Side-chain substitutions in a nanobody directed at an MliC family protein

The target, an MliC family protein from Paracoccaceae: MKRTISSAILLALSSSAALADTSLSVGLQLVDAQLTTSTYACGEIPSIEVRYVLSGAESLALVPVEDEQRIFVQVVAASGARYVSGQYEWWVKGEDGMLTDLIAEDRLMTCEAES

The starting nanobody (VHH): ELQLVESGGGLVQAGGSLTVSCAASGSTKGIISMGWSRQAPGKERELVAEIRLSGRTNYADTVKGRFTISRDNAKNTLYLQMNSLKPEDTAMYYCAAKAFSPDGDKEYRYWGQGTQVTVSG

The site lay mainly on target strands, around Trp91 to Met98 and Asp106 to Ala113, with neighbouring loops at its edges. It combined acidic residues, including Glu95, Asp96, Asp106 and Glu112, with a nonpolar patch around Trp91 and Met98. All three CDRs of the starting nanobody reached this surface, and its framework residue Asn73 rested against target Glu44. Numbering is sequential along each chain and follows no antibody scheme.

All structures and binding outcomes described here were predicted by computation, not measured. Each candidate was built on and compared with the template, meaning the best design up to that point.

1. Phe100Trp enlarged a CDR3 ring that lay against target Trp91, Asp96, Gly97 and Met98. Predicted engagement of the target waned sharply, and the template was kept. The variant could not be placed on the target with confidence, so its contacts were unknown. A reasonable inference is that the bulkier indole did not fit the space that had held a phenyl ring.

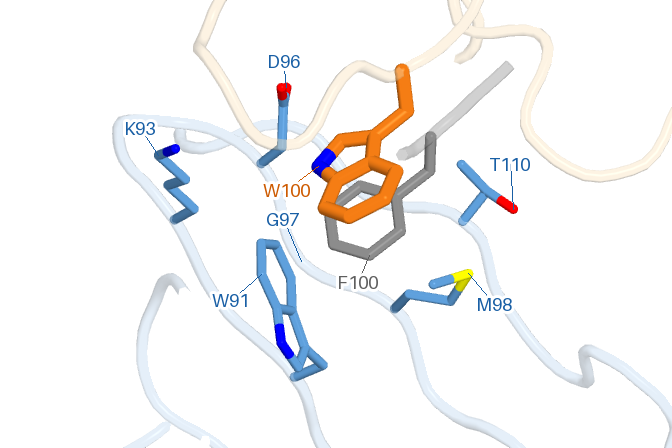
Phe100Trp, with the old side chain in gray, the new one in orange, and target residues including Trp91, Asp96, Gly97 and Met98 in blue. Here and below, any dashes link polar atoms that lie close in one sampled model; the description keeps to bonds found in a majority of the models.

2. Ser54His changed a CDR2 serine that sat against target Glu112 and made both side-chain and backbone hydrogen bonds with it. With histidine in place, the target was predicted to be engaged less well than by the template, which was retained. No reliable bound arrangement emerged. The imidazole ring may have been too large for a position so close to the target strand.

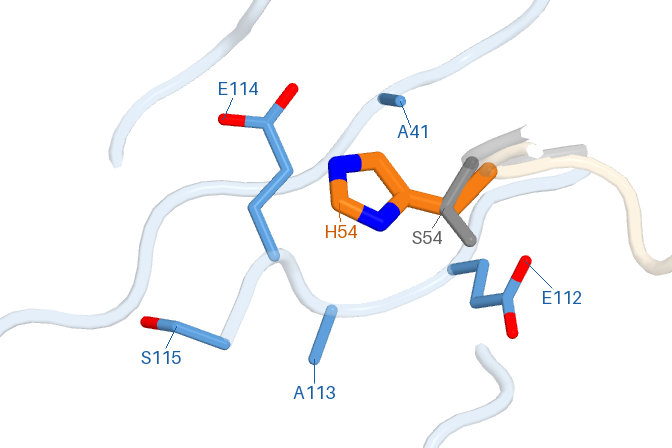
Ser54His beside target Ala41, Glu112, Ala113 and Glu114.

3. Leu53Val shortened a CDR2 side chain that rested on target Thr110 and Cys111, at a residue that also made a backbone hydrogen bond to target Glu112. Put simply, the binder was predicted to stick more tightly, and this candidate became the template. Val53 lay against target Thr110, Cys111 and Glu112, although its backbone hydrogen bond to Glu112 was absent. A compact side chain branched at the beta carbon probably suited this surface better than the longer leucine.

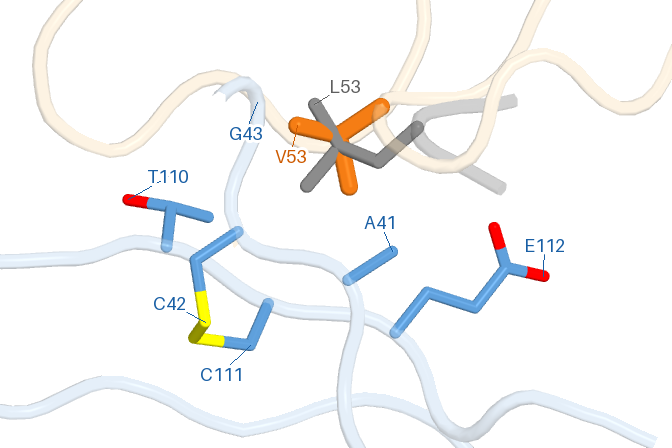
Leu53Val among target Ala41 to Gly43 and Thr110 to Glu112.

4. Ile31Lys put a charge on a CDR1 residue that had only grazed target Thr110. Relative to the template, modelled binding deteriorated greatly, and the substitution was dropped. There was no trustworthy complex to inspect. Since isoleucine had made so little contact, its role may have been to support the shape of the loop, which a flexible, charged lysine could have disturbed.

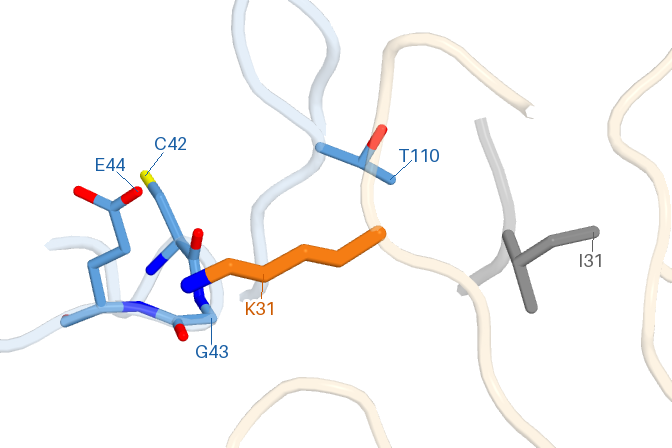
Ile31Lys, laid onto the template's pose, near target Cys42, Gly43, Glu44 and Thr110.

5. Lys29Arg exchanged one basic residue for another in CDR1, where lysine formed a salt bridge with target Asp106 and met target Arg107 through packing and a backbone hydrogen bond. Predicted affinity was about unchanged, so the template kept lysine. Arginine preserved the salt bridge and the packing, though not the backbone hydrogen bond. This suggested that either long, positively charged side chain could serve here.

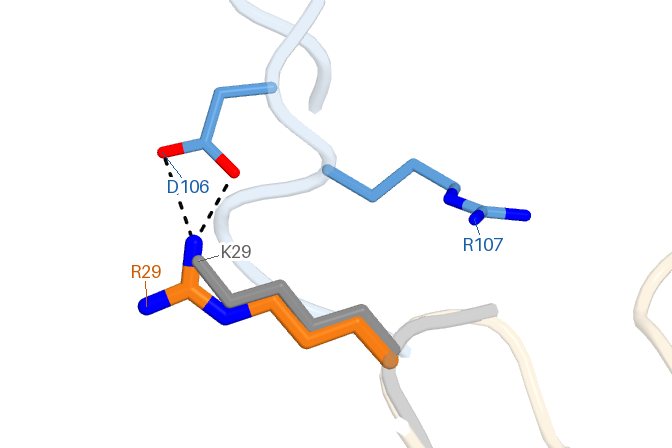
Lys29Arg beside target Asp106 and Arg107.

6. Lys106Asp reversed the charge of a binder CDR3 residue that had no lasting contact with the target. After this substitution, the binder was predicted to hold on more tightly than the template did, and the change was carried forward. The new aspartate also lacked any stable target contact, but binder Phe100 gained packing against target Val92 and Lys93. The benefit was therefore probably indirect, perhaps a shift in how CDR3 presented its aromatic ring.

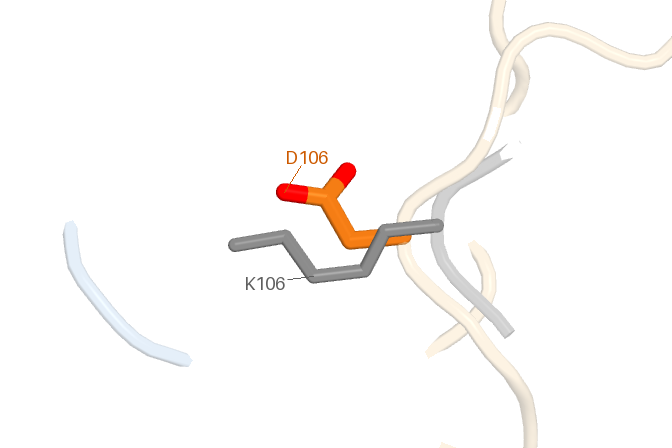
Lys106Asp in the binder, with no target residue close enough to be drawn.

7. Ser101Asp/Asp103Glu altered CDR3 on either side of Pro102. Ser101 had lightly brushed target Lys93, while Asp103 had leaned on target Trp91. Computed engagement of the target intensified, and both substitutions entered the template. Asp101 made no persistent target contact, and Glu103 still leaned on Trp91. Elsewhere, binder Val53 gained a hydrogen bond from its backbone to that of target Gly43, and binder Phe100 lost its packing against Lys93. A small adjustment of the whole pose was possible, but the local contacts did not explain the gain, and neither substitution could be credited alone.

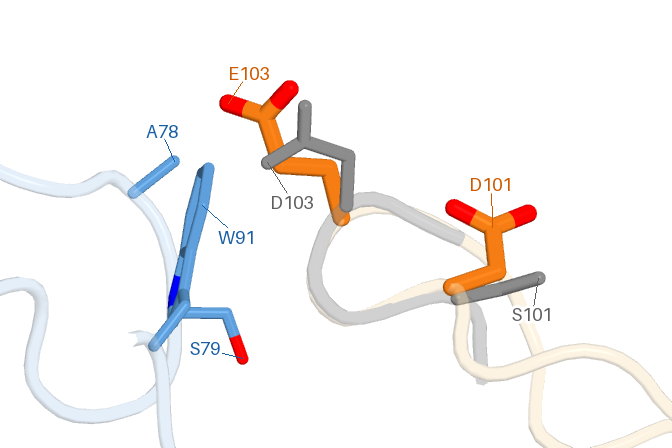
Ser101Asp/Asp103Glu with target Ala78, Ser79 and Trp91.

8. Val53Thr/Arg56Glu changed CDR2 in two places. Val53 had rested on target Thr110 and Cys111 while bonding to the Gly43 backbone, and Arg56 had formed salt bridges with target Glu95 and Glu112. With the pair in place, predicted engagement was far poorer than the template's, and neither was kept. Thr53 only skimmed target Cys42, Gly43, Thr110 and Glu112, while Glu56 sat near the like charges of Glu95 and Glu112. Turning attraction into repulsion was a likely cause, although the cost of a more polar residue at position 53 could not be separated from it.

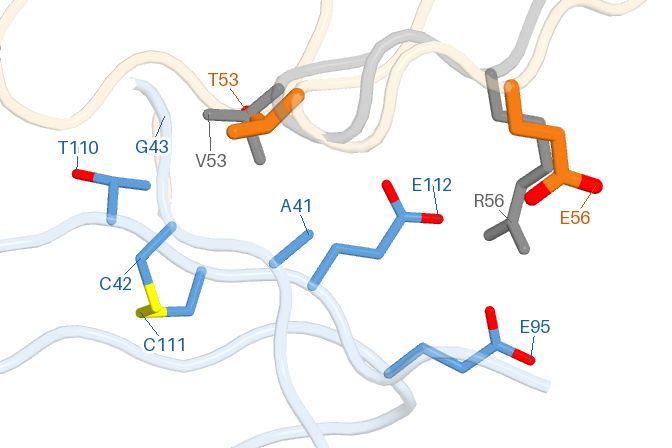
Val53Thr/Arg56Glu with target residues including Gly43, Glu95, Thr110, Cys111 and Glu112.

9. Lys29Trp placed a large aromatic group where the binder's lysine had paired with target Asp106 and lain along target Arg107. In short, the binder was expected to stick far less tightly, and the template stood. Tryptophan rested against target Arg107 and Leu108, but the salt bridge was gone, as was the backbone bond between binder Val53 and target Gly43. Packing by the ring apparently could not make up for the lost charge pairing.

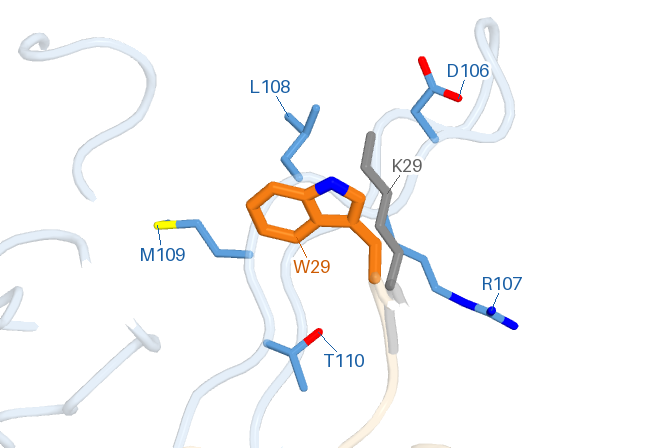
Lys29Trp beside the target stretch from Asp106 to Thr110.

10. Gly30Thr/Arg52Asn combined changes in CDR1 and CDR2. Gly30 had made a backbone hydrogen bond to target Thr110, and Arg52 had formed salt bridges with target Asp96 and Glu112 while lying against the latter. Compared with the template, predicted binding deteriorated severely, so the pair was discarded. Thr30 scarcely reached target Leu108 and Thr110. Asn52 touched and hydrogen-bonded to Glu112 but could form no salt bridge. Binder Lys29 traded its salt bridge and its packing on target Arg107 for hydrogen bonds to target Asp106 and Thr110 and packing on Leu108, and binder Val53 lost its bond to target Gly43. The missing charge, a CDR1 displaced by the added side chain, or both could have been responsible.

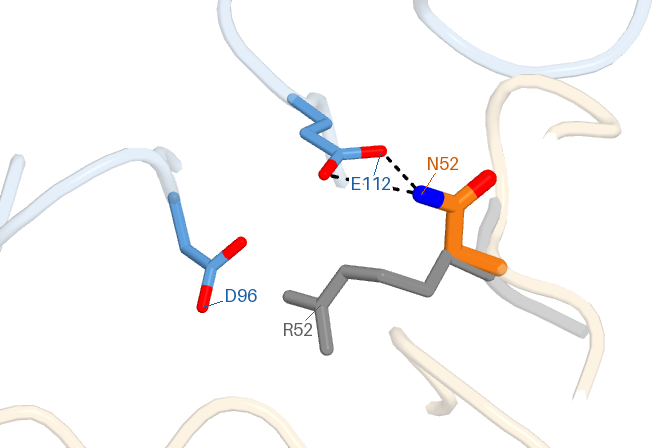
The Arg52Asn substitution with target Asp96 and Glu112.

11. Val53Tyr introduced a phenolic ring at the CDR2 position that lay on target Thr110 and Cys111 and bonded to the Gly43 backbone. Computed affinity was greatly reduced, and valine stayed. Tyrosine lay against target Cys42, Gly43 and Thr110, without the backbone bond or the Cys111 contact. Binder Ser54 gained a backbone hydrogen bond to target Glu112, but framework Asn73 lost its hydrogen bond and packing with target Glu44. The ring probably needed more room than was available and moved nearby parts of the binder out of place.

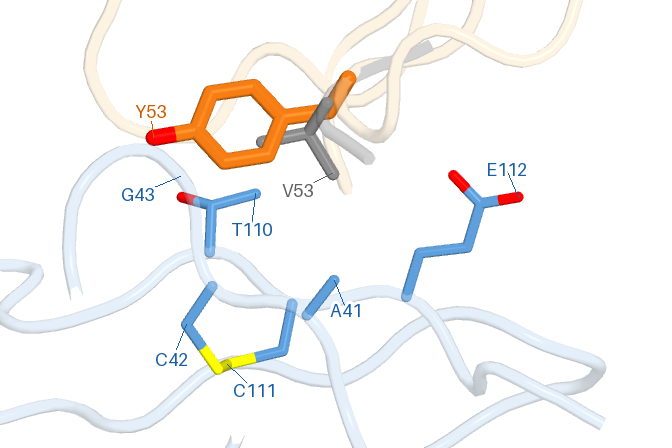
Val53Tyr among target Ala41 to Gly43 and Thr110 to Glu112.

12. Ser54Glu replaced the CDR2 serine that touched and hydrogen-bonded to target Glu112. After this change, the modelled binder held on far more loosely than the template, which remained in use. Glu54 lay against target Ala41 and Glu112, bringing its carboxylate close to that of Glu112. Binder Val53 lost its bond to target Gly43 and its packing on Thr110, and binder Asn73 no longer rested on target Glu44. Repulsion and added bulk probably combined to unseat CDR2.

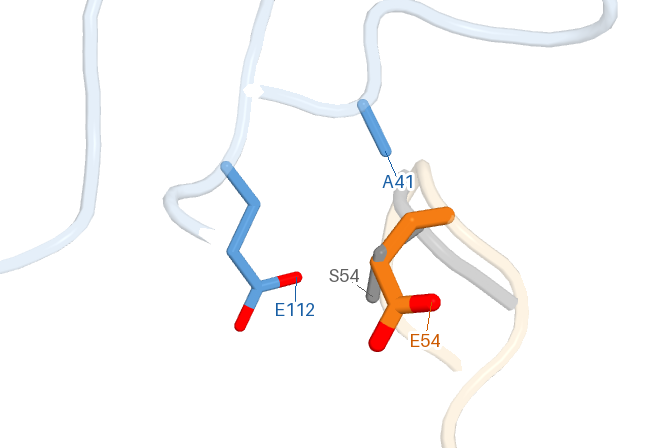
Ser54Glu beside target Ala41 and Glu112.

13. Lys29Phe put a phenyl ring in place of the CDR1 lysine that bridged to target Asp106 and rested on target Arg107. Predicted engagement by this variant fell steeply, and it was set aside. Phenylalanine made only glancing contact with target Arg107 and Thr110, and the backbone bond from binder Val53 to target Gly43 was lost. Together with the arginine and tryptophan results, this pointed to positive charge as the useful property at position 29.

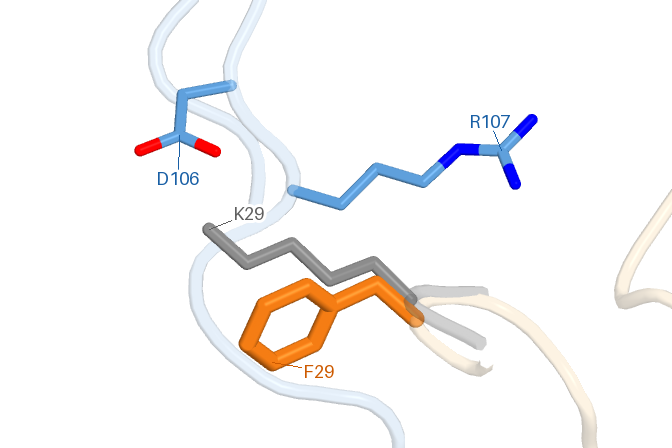
Lys29Phe beside target Asp106 and Arg107.

14. Ser54Gly removed the CDR2 side chain that hydrogen-bonded to and lay against target Glu112. With glycine in place, the target was predicted to be engaged about as well as by the template, which kept its serine. Gly54 had only faint contact with target Ala41 and Glu112, so the hydroxyl's hydrogen bond appeared dispensable. Because histidine and glutamate had both done harm, small size seemed to matter more here than a particular polar contact.

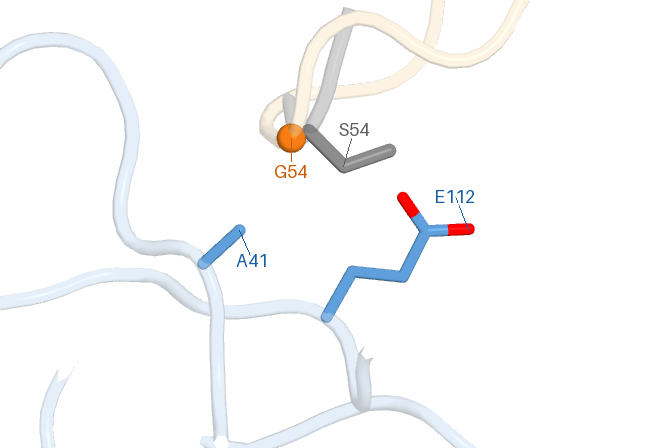
Ser54Gly beside target Ala41 and Glu112.

15. Ile32Tyr/Phe100Asn enlarged a CDR1 residue that rested on target Asp96 and removed the CDR3 ring that covered target Trp91, Val92, Asp96, Gly97 and Met98. Against the template, computed binding deteriorated drastically, and neither substitution was adopted. No dependable placement of the binder was found. A small polar amide would plausibly cover the nonpolar patch poorly, but crowding by the tyrosine could also have contributed.

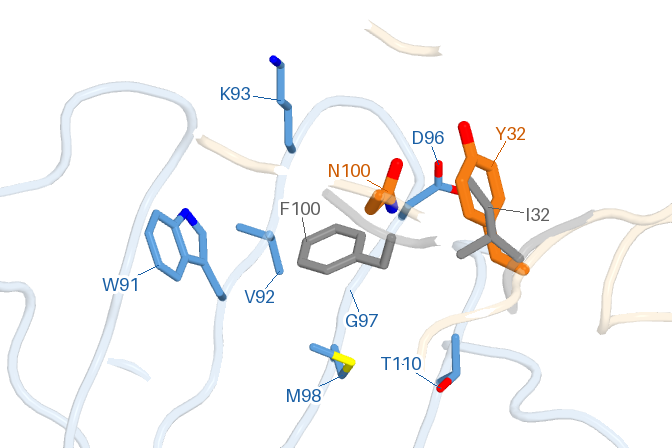
Ile32Tyr/Phe100Asn, laid onto the template's pose, with target residues including Trp91, Val92, Asp96, Gly97 and Met98.

16. Lys29Asn/Arg52Tyr removed positive charges from CDR1 and CDR2. Lys29 had paired with target Asp106 and lain on Arg107, while Arg52 had paired with target Asp96 and Glu112. In plain terms, the binder was predicted to stick much less tightly, and the template was left as it was. Asn29 hardly reached Asp106 and Arg107, and Tyr52 kept only packing against Glu112. Binder Arg56 also lost its salt bridge to target Glu95, and binder Val53 lost its bond to target Gly43 and its packing on Thr110. The result fitted a need for charge complementarity, without showing how much each substitution had cost.

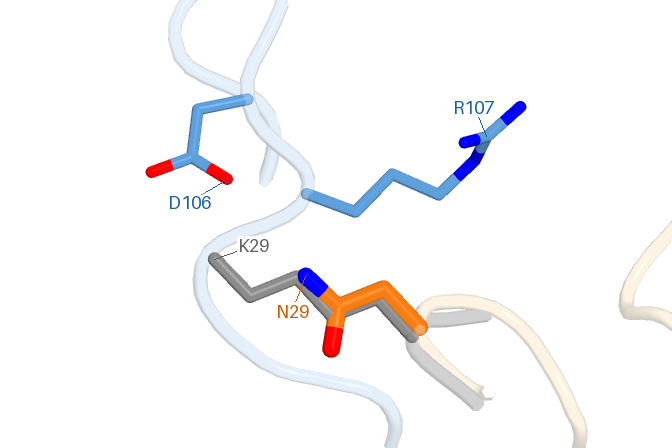
The Lys29Asn substitution with target Asp106 and Arg107.

17. Val53Ile added one carbon to the CDR2 residue that sat on target Thr110 and Cys111 and bonded to the Gly43 backbone. Expected affinity was essentially unchanged, and valine was retained. Isoleucine lay against target Gly43, Cys111 and Glu112 without that backbone bond, while binder Ser54 gained a backbone hydrogen bond to Glu112. Isoleucine thus matched valine where its isomer leucine, in an earlier template, had fallen short, which suggested a preference for a nonpolar, beta-branched shape.

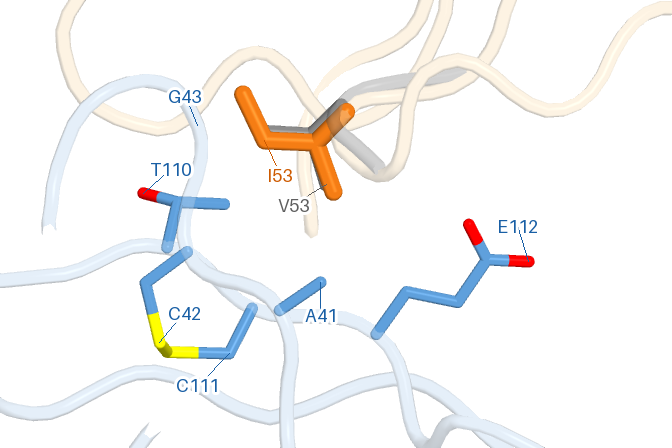
Val53Ile among target Ala41 to Gly43 and Thr110 to Glu112.

18. Ile31Leu moved the branch point of the CDR1 side chain that just brushed target Thr110. After the substitution, the binder was predicted to hold on about as tightly as the template, which was not replaced. Leucine made the same marginal contact. Its tolerance, set beside the large loss with lysine, suggested that nonpolar character mattered more than exact shape, possibly for packing within the binder.

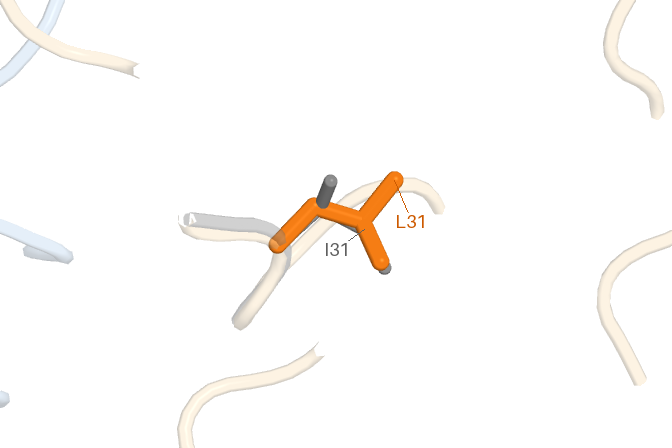
Ile31Leu in the binder, with no target residue near enough to be drawn.

The best design overall was candidate 7, which carried Leu53Val/Ser101Asp/Asp103Glu/Lys106Asp. Its predicted binding was far better than that of the starting nanobody, and its interface was modelled with confidence.

Its sequence: ELQLVESGGGLVQAGGSLTVSCAASGSTKGIISMGWSRQAPGKERELVAEIRVSGRTNYADTVKGRFTISRDNAKNTLYLQMNSLKPEDTAMYYCAAKAFDPEGDDEYRYWGQGTQVTVSG

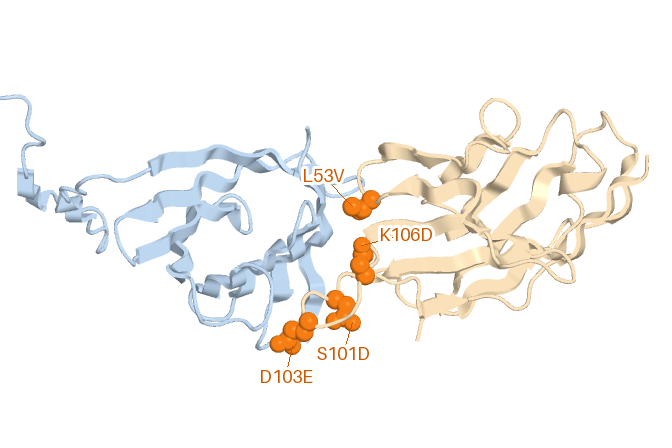
The whole final complex, with the target in pale blue, the binder in pale orange, and the side chains that differ from the start as orange spheres.

Taken together, the predictions favored a binder that met the target's acidic residues with positive charges. Binder position 29 accepted lysine or arginine opposite target Asp106, and aromatic replacements fared badly. Binder Arg52 paired with target Asp96 and Glu112, and binder Arg56 with target Glu95 and Glu112. Both arginines appeared worth keeping, although they were only ever replaced alongside other substitutions.

Close fit also mattered. The predictions favored valine or isoleucine at binder position 53, near target Gly43 and Cys111, and a small serine or glycine at position 54, beside target Glu112. They preferred phenylalanine to tryptophan at position 100, over target Trp91 and Met98, and isoleucine or leucine to lysine at position 31. Binder Gly30, Ile32, Asn73 and Pro102 also carried contacts, the proline with target Ser79, Trp91 and Lys93, but none was varied alone. In the binder's CDR3, aspartate at 106 and the Asp101/Glu103 pair were favored, probably for indirect reasons. The changes to avoid, on these predictions, were larger rings at positions 53, 54 and 100, acidic side chains facing target Glu95 or Glu112, and removal of the positive charges that paired with the target.